Designing a nanobody against a Roseovarius protein

A lone lysine sits in a loop at this binding site, among glutamates and a patch of strand-borne leucines. The target is a Tat pathway signal sequence domain protein from Roseovarius nanhaiticus, and the binder is a nanobody. Every structure and binding effect described here comes from prediction, and none has been measured.

Target sequence: MKSRYSFLFFAGALTLLSSLPAWAEEEVRAHLLIELNAAESQQDGCKLSFLALNGHPVGIAQAVFETVIFDAAGQVDRLTLLDFSDLPAARPRVRQFMIADMQCGDIGRILFNGVSTCQSPRLGDDACEAGLVLESKTDIEVTG

Starting nanobody: EVQLVESGGGLVQAGGSLRLSCVASGIKVSDALLAWYRQPPGNERDWVATIYGRVILYADSVKGRFTVSRDNAKNTLYLQMNSLEPEDTATYYCWDFWFDIWGQGTLVTVSS

This is the structural model for those sequences.
């Protein structure tokens, strides 16, 4: 009676994959971080405050995103452009936007639907897409 | 009062390693947007790396050689520097974005 030691059985490979630290997937490396940091309801709308952090080696002269505002029921309310203006290398910026005629509690989700403008003459054309990470500290979900 | 205090600098030969520490008080490193900068002698202050929440950004010149981490229990930010080169010689500073506070720096000298 001879046991088969087929080391082609993937138990060893699965063990190596399972030995990868789960936390390695929790840490996120980014070239551009955009975080919805605050949302404040005002008399005639919702004021959104975004933190933007450009980790590229040079500045982005203008970053404009097409976004979709979904209401709390999950329906499209509007498309709008969010102009983050210039994003200097390494220095965080806060950009504020007013969503008119909508309280912050009426916003369910903001989708970064695409890049409308990315002026980055010393970077590749994908500077506003490559390594983009979206976060939210609010109840409003931000996805891309 | 928010304070940042760097330590761990010194003289090291090229190819060596050092770990810098930045002890924070008045803020929690777990919540802060913190960065490492360095100022080579006679030059401007250069960005090295930023950590904010789970997101980490590195300057291209240090990517793969330097690692940022935190110890929340000690309220300390770390910069692990490996494969050091003479061009890494600088005073290293930690910086907090929210309060715009700098530490006083720690000198790293990499000899060839």
């Amino acid at each position: 009676m001879k046991s088969r030691y087929s080391f082609l059985f993937f138990a060893g490979a699965l063990t190596l994959l399972s030995s990868l630290p789960a936390w390695a997937e929790e840490e996120v490396r980014a070239h551009l971080l955009i975080e919805l940091n605050a949302a404040e309801s005002q008399q005639d709308g919702c004021k959104l405050s975004f933190l933007a952090l450009n980790g590229h080696p040079v500045g982005i002269a203008q970053a404009v995103f097409e976004t979709v505002i979904f209401d709390a029921a999950g329906q499209v309310d509007r498309l709008t452009l969010l102009d983050f203006s210039d994003l200097p290398a390494a220095r965080p910026r806060v950009r504020q936007f007013m969503i008119a005629d909508m309280q912050c509690g009426d916003i369910g989700r903001i989708l970064f639907n695409g890049v409308s403008t990315c002026q980055s003459p010393r970077l590749g054309d994908d500077a506003c897409e490559a390594g983009l990470v979206l976060e939210s500290k609010t109840d409003i979900e931000v996805t891309g | 009062e928010v304070q940042l205090v760097e330590s761990g600098g010194g003289l090291v030969q090229a190819g060596g390693s050092l770990r810098l520490s930045c002890v924070a008080s008045g803020i929690k490193v777990s919540d802060a947007l913190l960065a490492w900068y360095r100022q080579p002698p006679g030059n401007e202050r250069d960005w090295v790396a930023t950590i904010y929440g789970r997101v980490i950004l590195y300057a291209d010149s240090v990517k793969g050689r330097f690692t940022v981490s935190r110890d929340n229990a000690k309220n300390t930010l770390y910069l692990q520097m490996n494969s050091l080169e003479p061009e890494d010689t600088a005073t290293y500073y930690c910086w907090d974005f929210w309060f715009d506070i700098w530490g006083q720096g720690t000198l790293v000298t990499v000899s060839s």

Numbering is sequential along each chain, without an antibody scheme. Initially, the nanobody's CDR2 loop pairs backbone to backbone with target Val28 and Ala30, while CDR1 and CDR3 rest against target Pro92. Each mutant is made from the best design so far, and its mutations carry forward only if it ranks higher.

What happens when CDR2 receives p.Ile56Thr and p.Leu57Met?

Result: The mutant ranks higher than the start, and both mutations stay. Thr56 preserves the isoleucine's contacts. Met57 still lies against target Ala30 and Leu53 but also reaches target Leu32 and Leu33, while binder Tyr52 loses its packing against target Lys137. The longer, flexible methionine plausibly fills the leucine patch better, though neither mutation is tested alone.

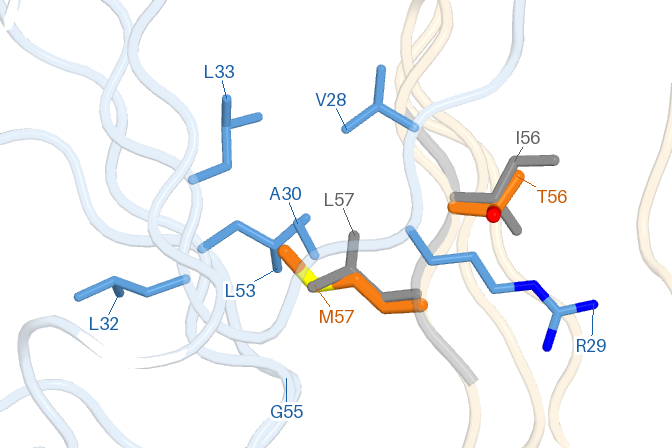
Mutations p.Leu57Met and p.Ile56Thr, with old side chains gray, new ones orange, and target residues including Ala30, Leu32, Leu33 and Leu53 blue. Here and below, any dashes link polar atoms that lie close in one sampled model; the description keeps to bonds found in a majority of the models.

How does the same patch respond to p.Met57Asp?

Result: The predicted effect is strongly negative. Aspartate gives up methionine's packing and only grazes target Ala30, Leu53 and Gly55, and binder Thr56 loses its backbone hydrogen bond to Ala30. A short, charged side chain probably suits this oily surface poorly, and new CDR3 contacts with target Val94 do not compensate.

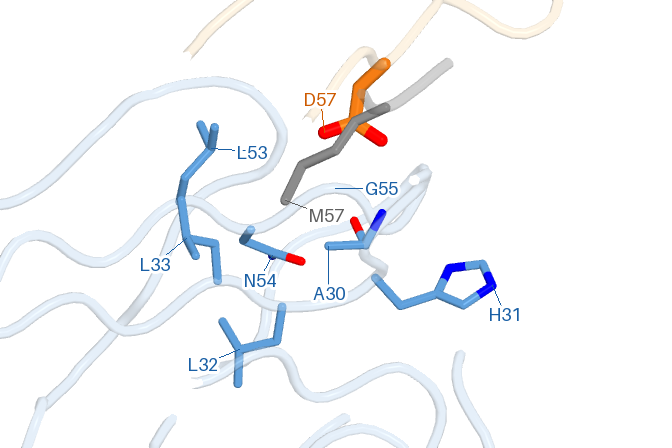
Mutation p.Met57Asp beside target Ala30, Leu32, Leu33 and Leu53.

What about p.Tyr58Gln, one position along?

Result: The ranking is essentially unchanged, so tyrosine stays. Its ring lies against target Arg29, which glutamine hardly reaches, suggesting that this contact contributes little.

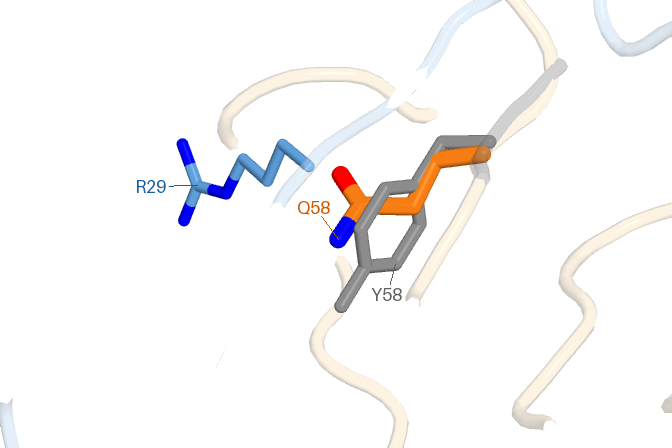
Mutation p.Tyr58Gln with target Arg29.

What follows from shortening CDR2 side chains with p.Thr50Gly and p.Thr56Ser?

Result: This mutant ranks far lower. Position 50 loses its faint touch on target Leu53. Ser56 keeps the backbone pairing but no longer leans on target Glu27. Lost packing and glycine's flexibility may both matter, but their shares cannot be separated.

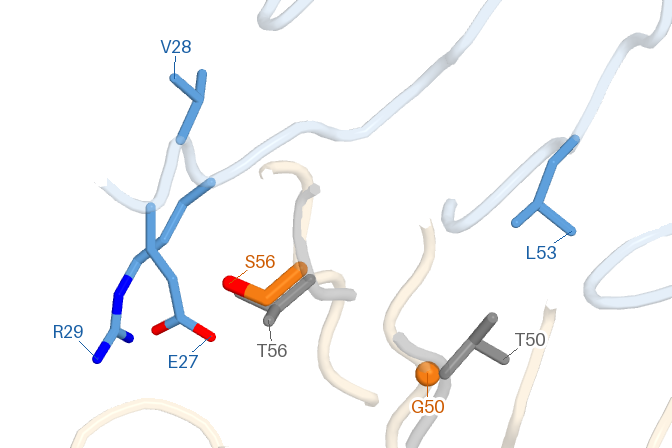
Mutations p.Thr56Ser and p.Thr50Gly near target Glu27, Val28 and Leu53.

How does p.Arg54Met in CDR2 fare alongside p.Phe97Asp in CDR3?

Result: The pair underperforms in silico. Met54 retains the backbone bond to target Val28 but cannot replace arginine's salt bridge to target Glu135. Asp97 still meets target Pro92, yet loses the phenylalanine's contact with target Leu51. Either loss could account for the drop.

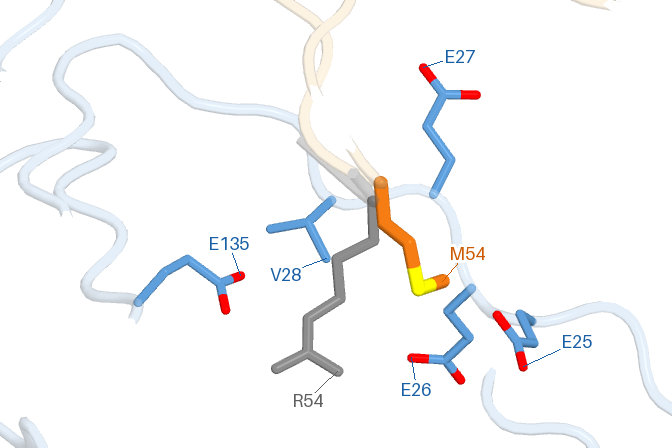
Mutation p.Arg54Met with target Glu25, Glu26, Val28 and Glu135.

What does an aromatic ring do in CDR1, through p.Leu33Phe?

Result: Its predicted effect is negative. Phenylalanine keeps the leucine's contacts with target Leu51 and Pro92 and adds target Leu53, against which binder Thr50 also settles. The contacts do not explain the decline.

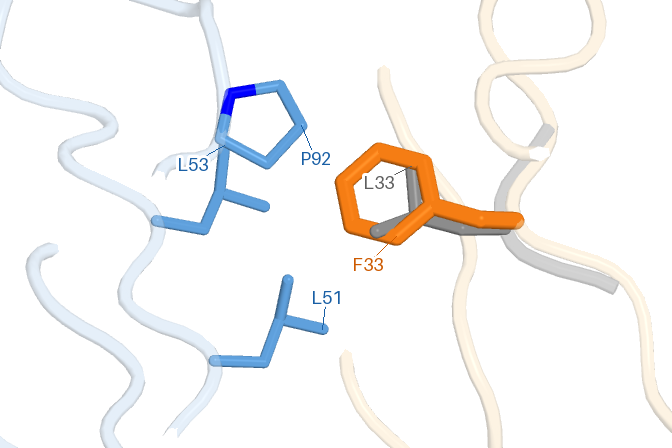
Binder mutation p.Leu33Phe beside target Leu51, Leu53 and Pro92.

And what of p.Ile51Asn, a polar substitution in CDR2?

Result: The predicted effect is neutral, and isoleucine remains. Neither residue makes lasting contact with the target, which may explain the indifference.

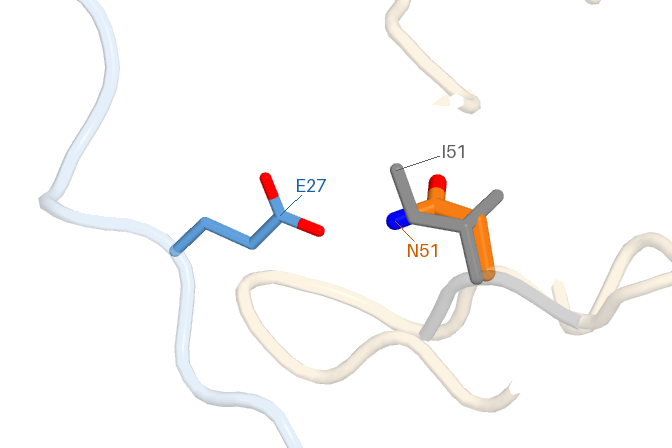
Mutation p.Ile51Asn shown with target Glu27.

Where does the design stand with p.Gly53Arg and p.Thr56Leu in CDR2?

Result: It outperforms the best design so far in silico and takes its place. Glycine merely brushes target Glu25, whereas Arg53 forms a salt bridge with target Glu35 and lies along target Lys137. Leu56 keeps the threonine's contacts. Binder Arg54 gains a hydrogen bond to the backbone of target Glu26, and binder Tyr52 loses its bond to Lys137. The new charge pairing is a plausible cause, although the mutations arrive together.

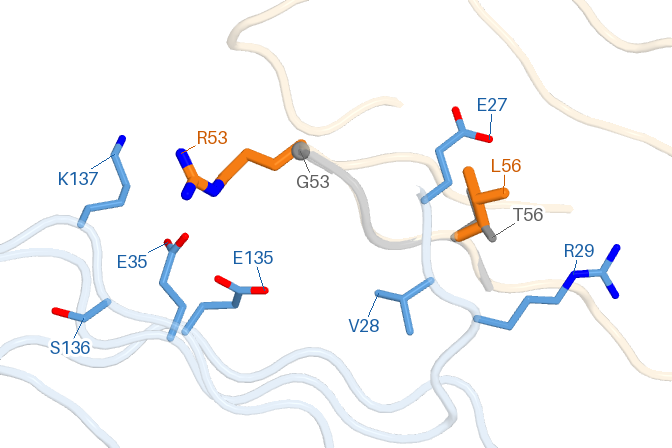
Mutations p.Thr56Leu and p.Gly53Arg among target Glu27, Glu35, Glu135 and Lys137.

What if an arginine shifts along CDR2, through p.Arg54His and p.Leu56Arg?

Result: The mutant ranks lower. His54 replaces the salt bridge to target Glu135 with a hydrogen bond and lets go of target Glu25 and Glu26. Arg56 gains a salt bridge to target Glu27, while binder Val55 comes off target Leu33. Apparently the new charge pair does not offset these losses.

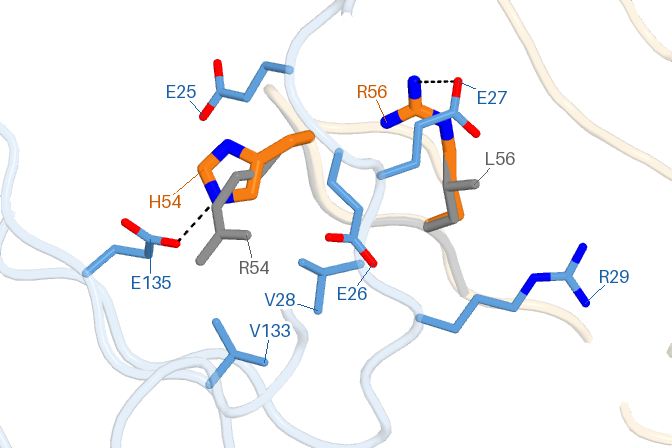
Mutations p.Arg54His and p.Leu56Arg with target Glu25, Glu26, Glu27 and Glu135.

How do p.Tyr58Trp in CDR2 and p.Trp98Leu in CDR3 play out?

Result: The mutant ranks about level and is not adopted. Trp58 rests on target Arg29 just as tyrosine does. Binder positions 98 and 33 both lose contact with target Leu51, and binder Lys63 comes near the like-charged Arg29. These changes look unfavorable, so the contacts leave the even outcome unexplained.

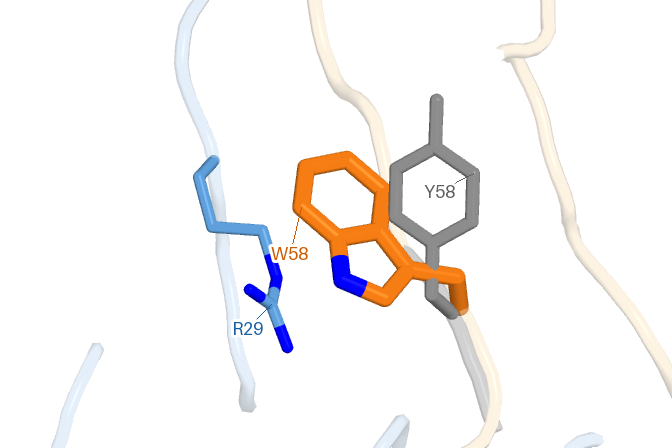
Mutation p.Tyr58Trp next to target Arg29.

What comes of combining p.Leu33Gly in CDR1 with p.Arg54Ser in CDR2?

Result: The predicted effect is negative. Glycine has no side chain to cover target Leu51 and Pro92. Serine preserves the backbone pairing with target Val28 but forfeits the bonds to target Glu135 and Glu26. Both the hydrophobic and the polar losses may contribute.

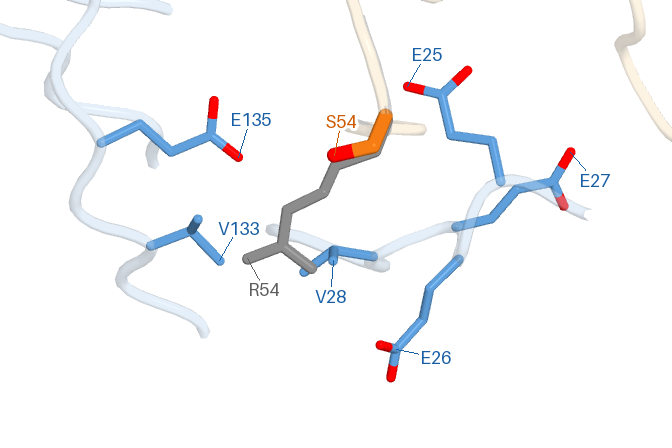
Mutation p.Arg54Ser near target Glu25, Glu26, Val28 and Glu135.

What happens when p.Tyr52Asn swaps a CDR2 ring for a small amide?

Result: The mutant ranks higher and becomes the best design so far. Asparagine keeps the hydrogen bond to target Glu35 and the contact with target Leu33, while shedding tyrosine's packing against target Glu35 and Leu51. Binder Arg53 adds a salt bridge to target Glu135, binder Val55 also meets Glu135, and binder Phe97 reaches target Val94. The smaller residue may let its neighbors settle closer.

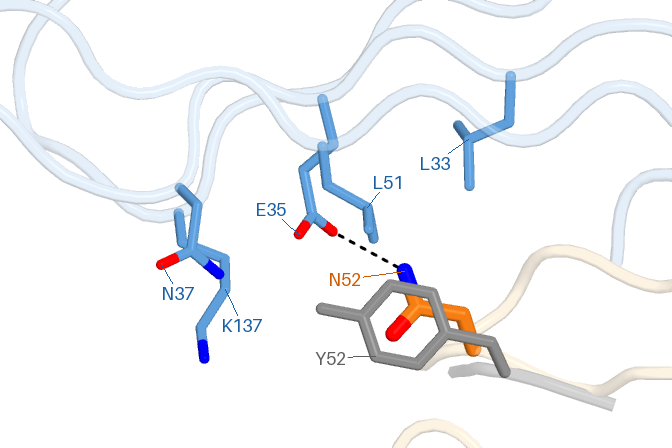
Mutation p.Tyr52Asn beside target Leu33, Glu35 and Leu51.

How does one positive residue compare with another in p.Arg53Lys?

Result: Lysine underperforms by a wide margin in silico. The salt bridges to target Glu35 and Glu135 and the packing against target Lys137 fade to glancing contacts. Arginine's broad guanidinium group can probably span these carboxylates in a way that lysine's compact amine cannot.

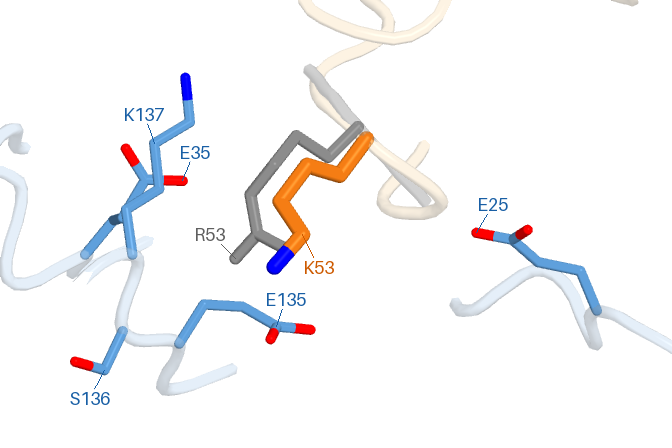
Mutation p.Arg53Lys with target Glu35, Glu135, Ser136 and Lys137.

What do p.Leu33Ile in CDR1 and p.Arg54Leu in CDR2 do together?

Result: They rank far lower. The mutant cannot be placed reliably on the target, so its contacts are unknown. Leucine cannot reproduce arginine's salt bridge to target Glu135, but that explanation rests on chemistry alone, and the isoleucine may also matter.

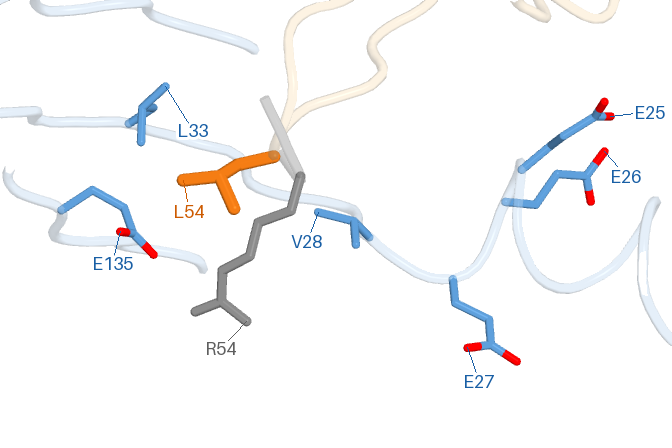
Mutation p.Arg54Leu shown with target Glu25, Val28, Leu33 and Glu135.

And if p.Arg54Leu is paired with p.Thr50Ser?

Result: The predicted effect is again strongly negative. Leu54 lies against target Glu25, Glu26 and Glu27, an oily group among acids, and the bridge to Glu135 is gone. Ser50 only skims target Leu53, where threonine packs. The shared leucine is a reasonable suspect, though it is never tested alone.

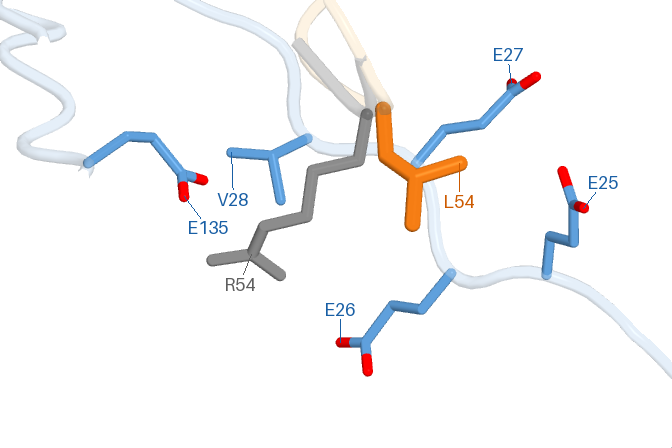
Mutation p.Arg54Leu beside target Glu25, Glu26, Glu27 and Glu135.

How does the design respond to p.Asp31Met in CDR1 and p.Tyr58Thr in CDR2?

Result: It ranks lower. Either residue at position 31 scarcely reaches target Lys137. Thr58 loses most of the contact with target Arg29, and binder Arg54 loses its hydrogen bond to target Glu26. Since glutamine at 58 loosens the Arg29 contact without penalty, that loss alone is an unconvincing explanation.

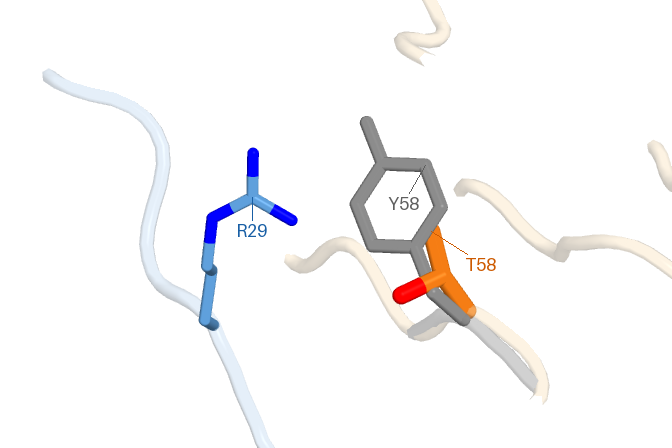
Mutation p.Tyr58Thr with target Arg29.

The best design overall carries p.Tyr52Asn, p.Gly53Arg, p.Ile56Leu (by way of threonine) and p.Leu57Met, all in CDR2. It ranks far higher than the start, and its interface is predicted with confidence.

Final nanobody: EVQLVESGGGLVQAGGSLRLSCVASGIKVSDALLAWYRQPPGNERDWVATINRRVLMYADSVKGRFTVSRDNAKNTLYLQMNSLEPEDTATYYCWDFWFDIWGQGTLVTVSS

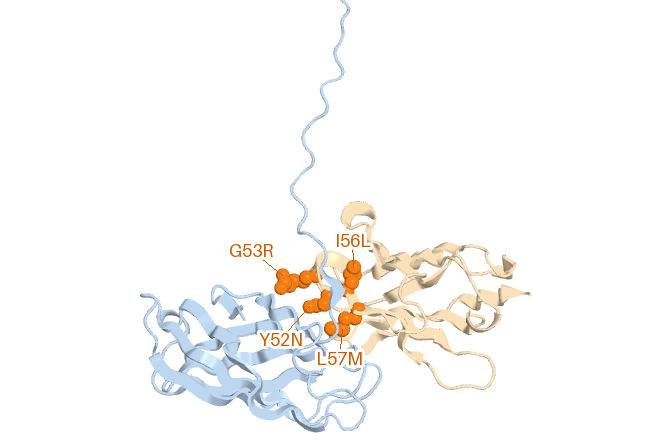
The final complex, with the target pale blue, the binder pale orange and side chains that differ from the start as orange spheres.

What, then, does this target want? The predictions favor a CDR2 whose backbone at positions 54 and 56 pairs with target Val28 and Ala30. Facing target Glu35 and Glu135, they favor arginine at 53, arginine at 54 (on the evidence of paired mutations), and a small hydrogen-bonding asparagine at 52. For the leucine patch they favor a flexible hydrophobic methionine at 57, with Thr50 against target Leu53 and Leu56 against target Glu27. Binder Leu33 and Phe97 cover target Leu51 and Pro92, while positions 51 and 58 appear more tolerant.

The predictions argue against aspartate at binder position 57, lysine at 53 and phenylalanine at 33, and more tentatively against replacing Arg54 or shrinking Thr50. Overall, they favor arginines facing the acids and hydrophobic side chains of fitting size facing the leucines.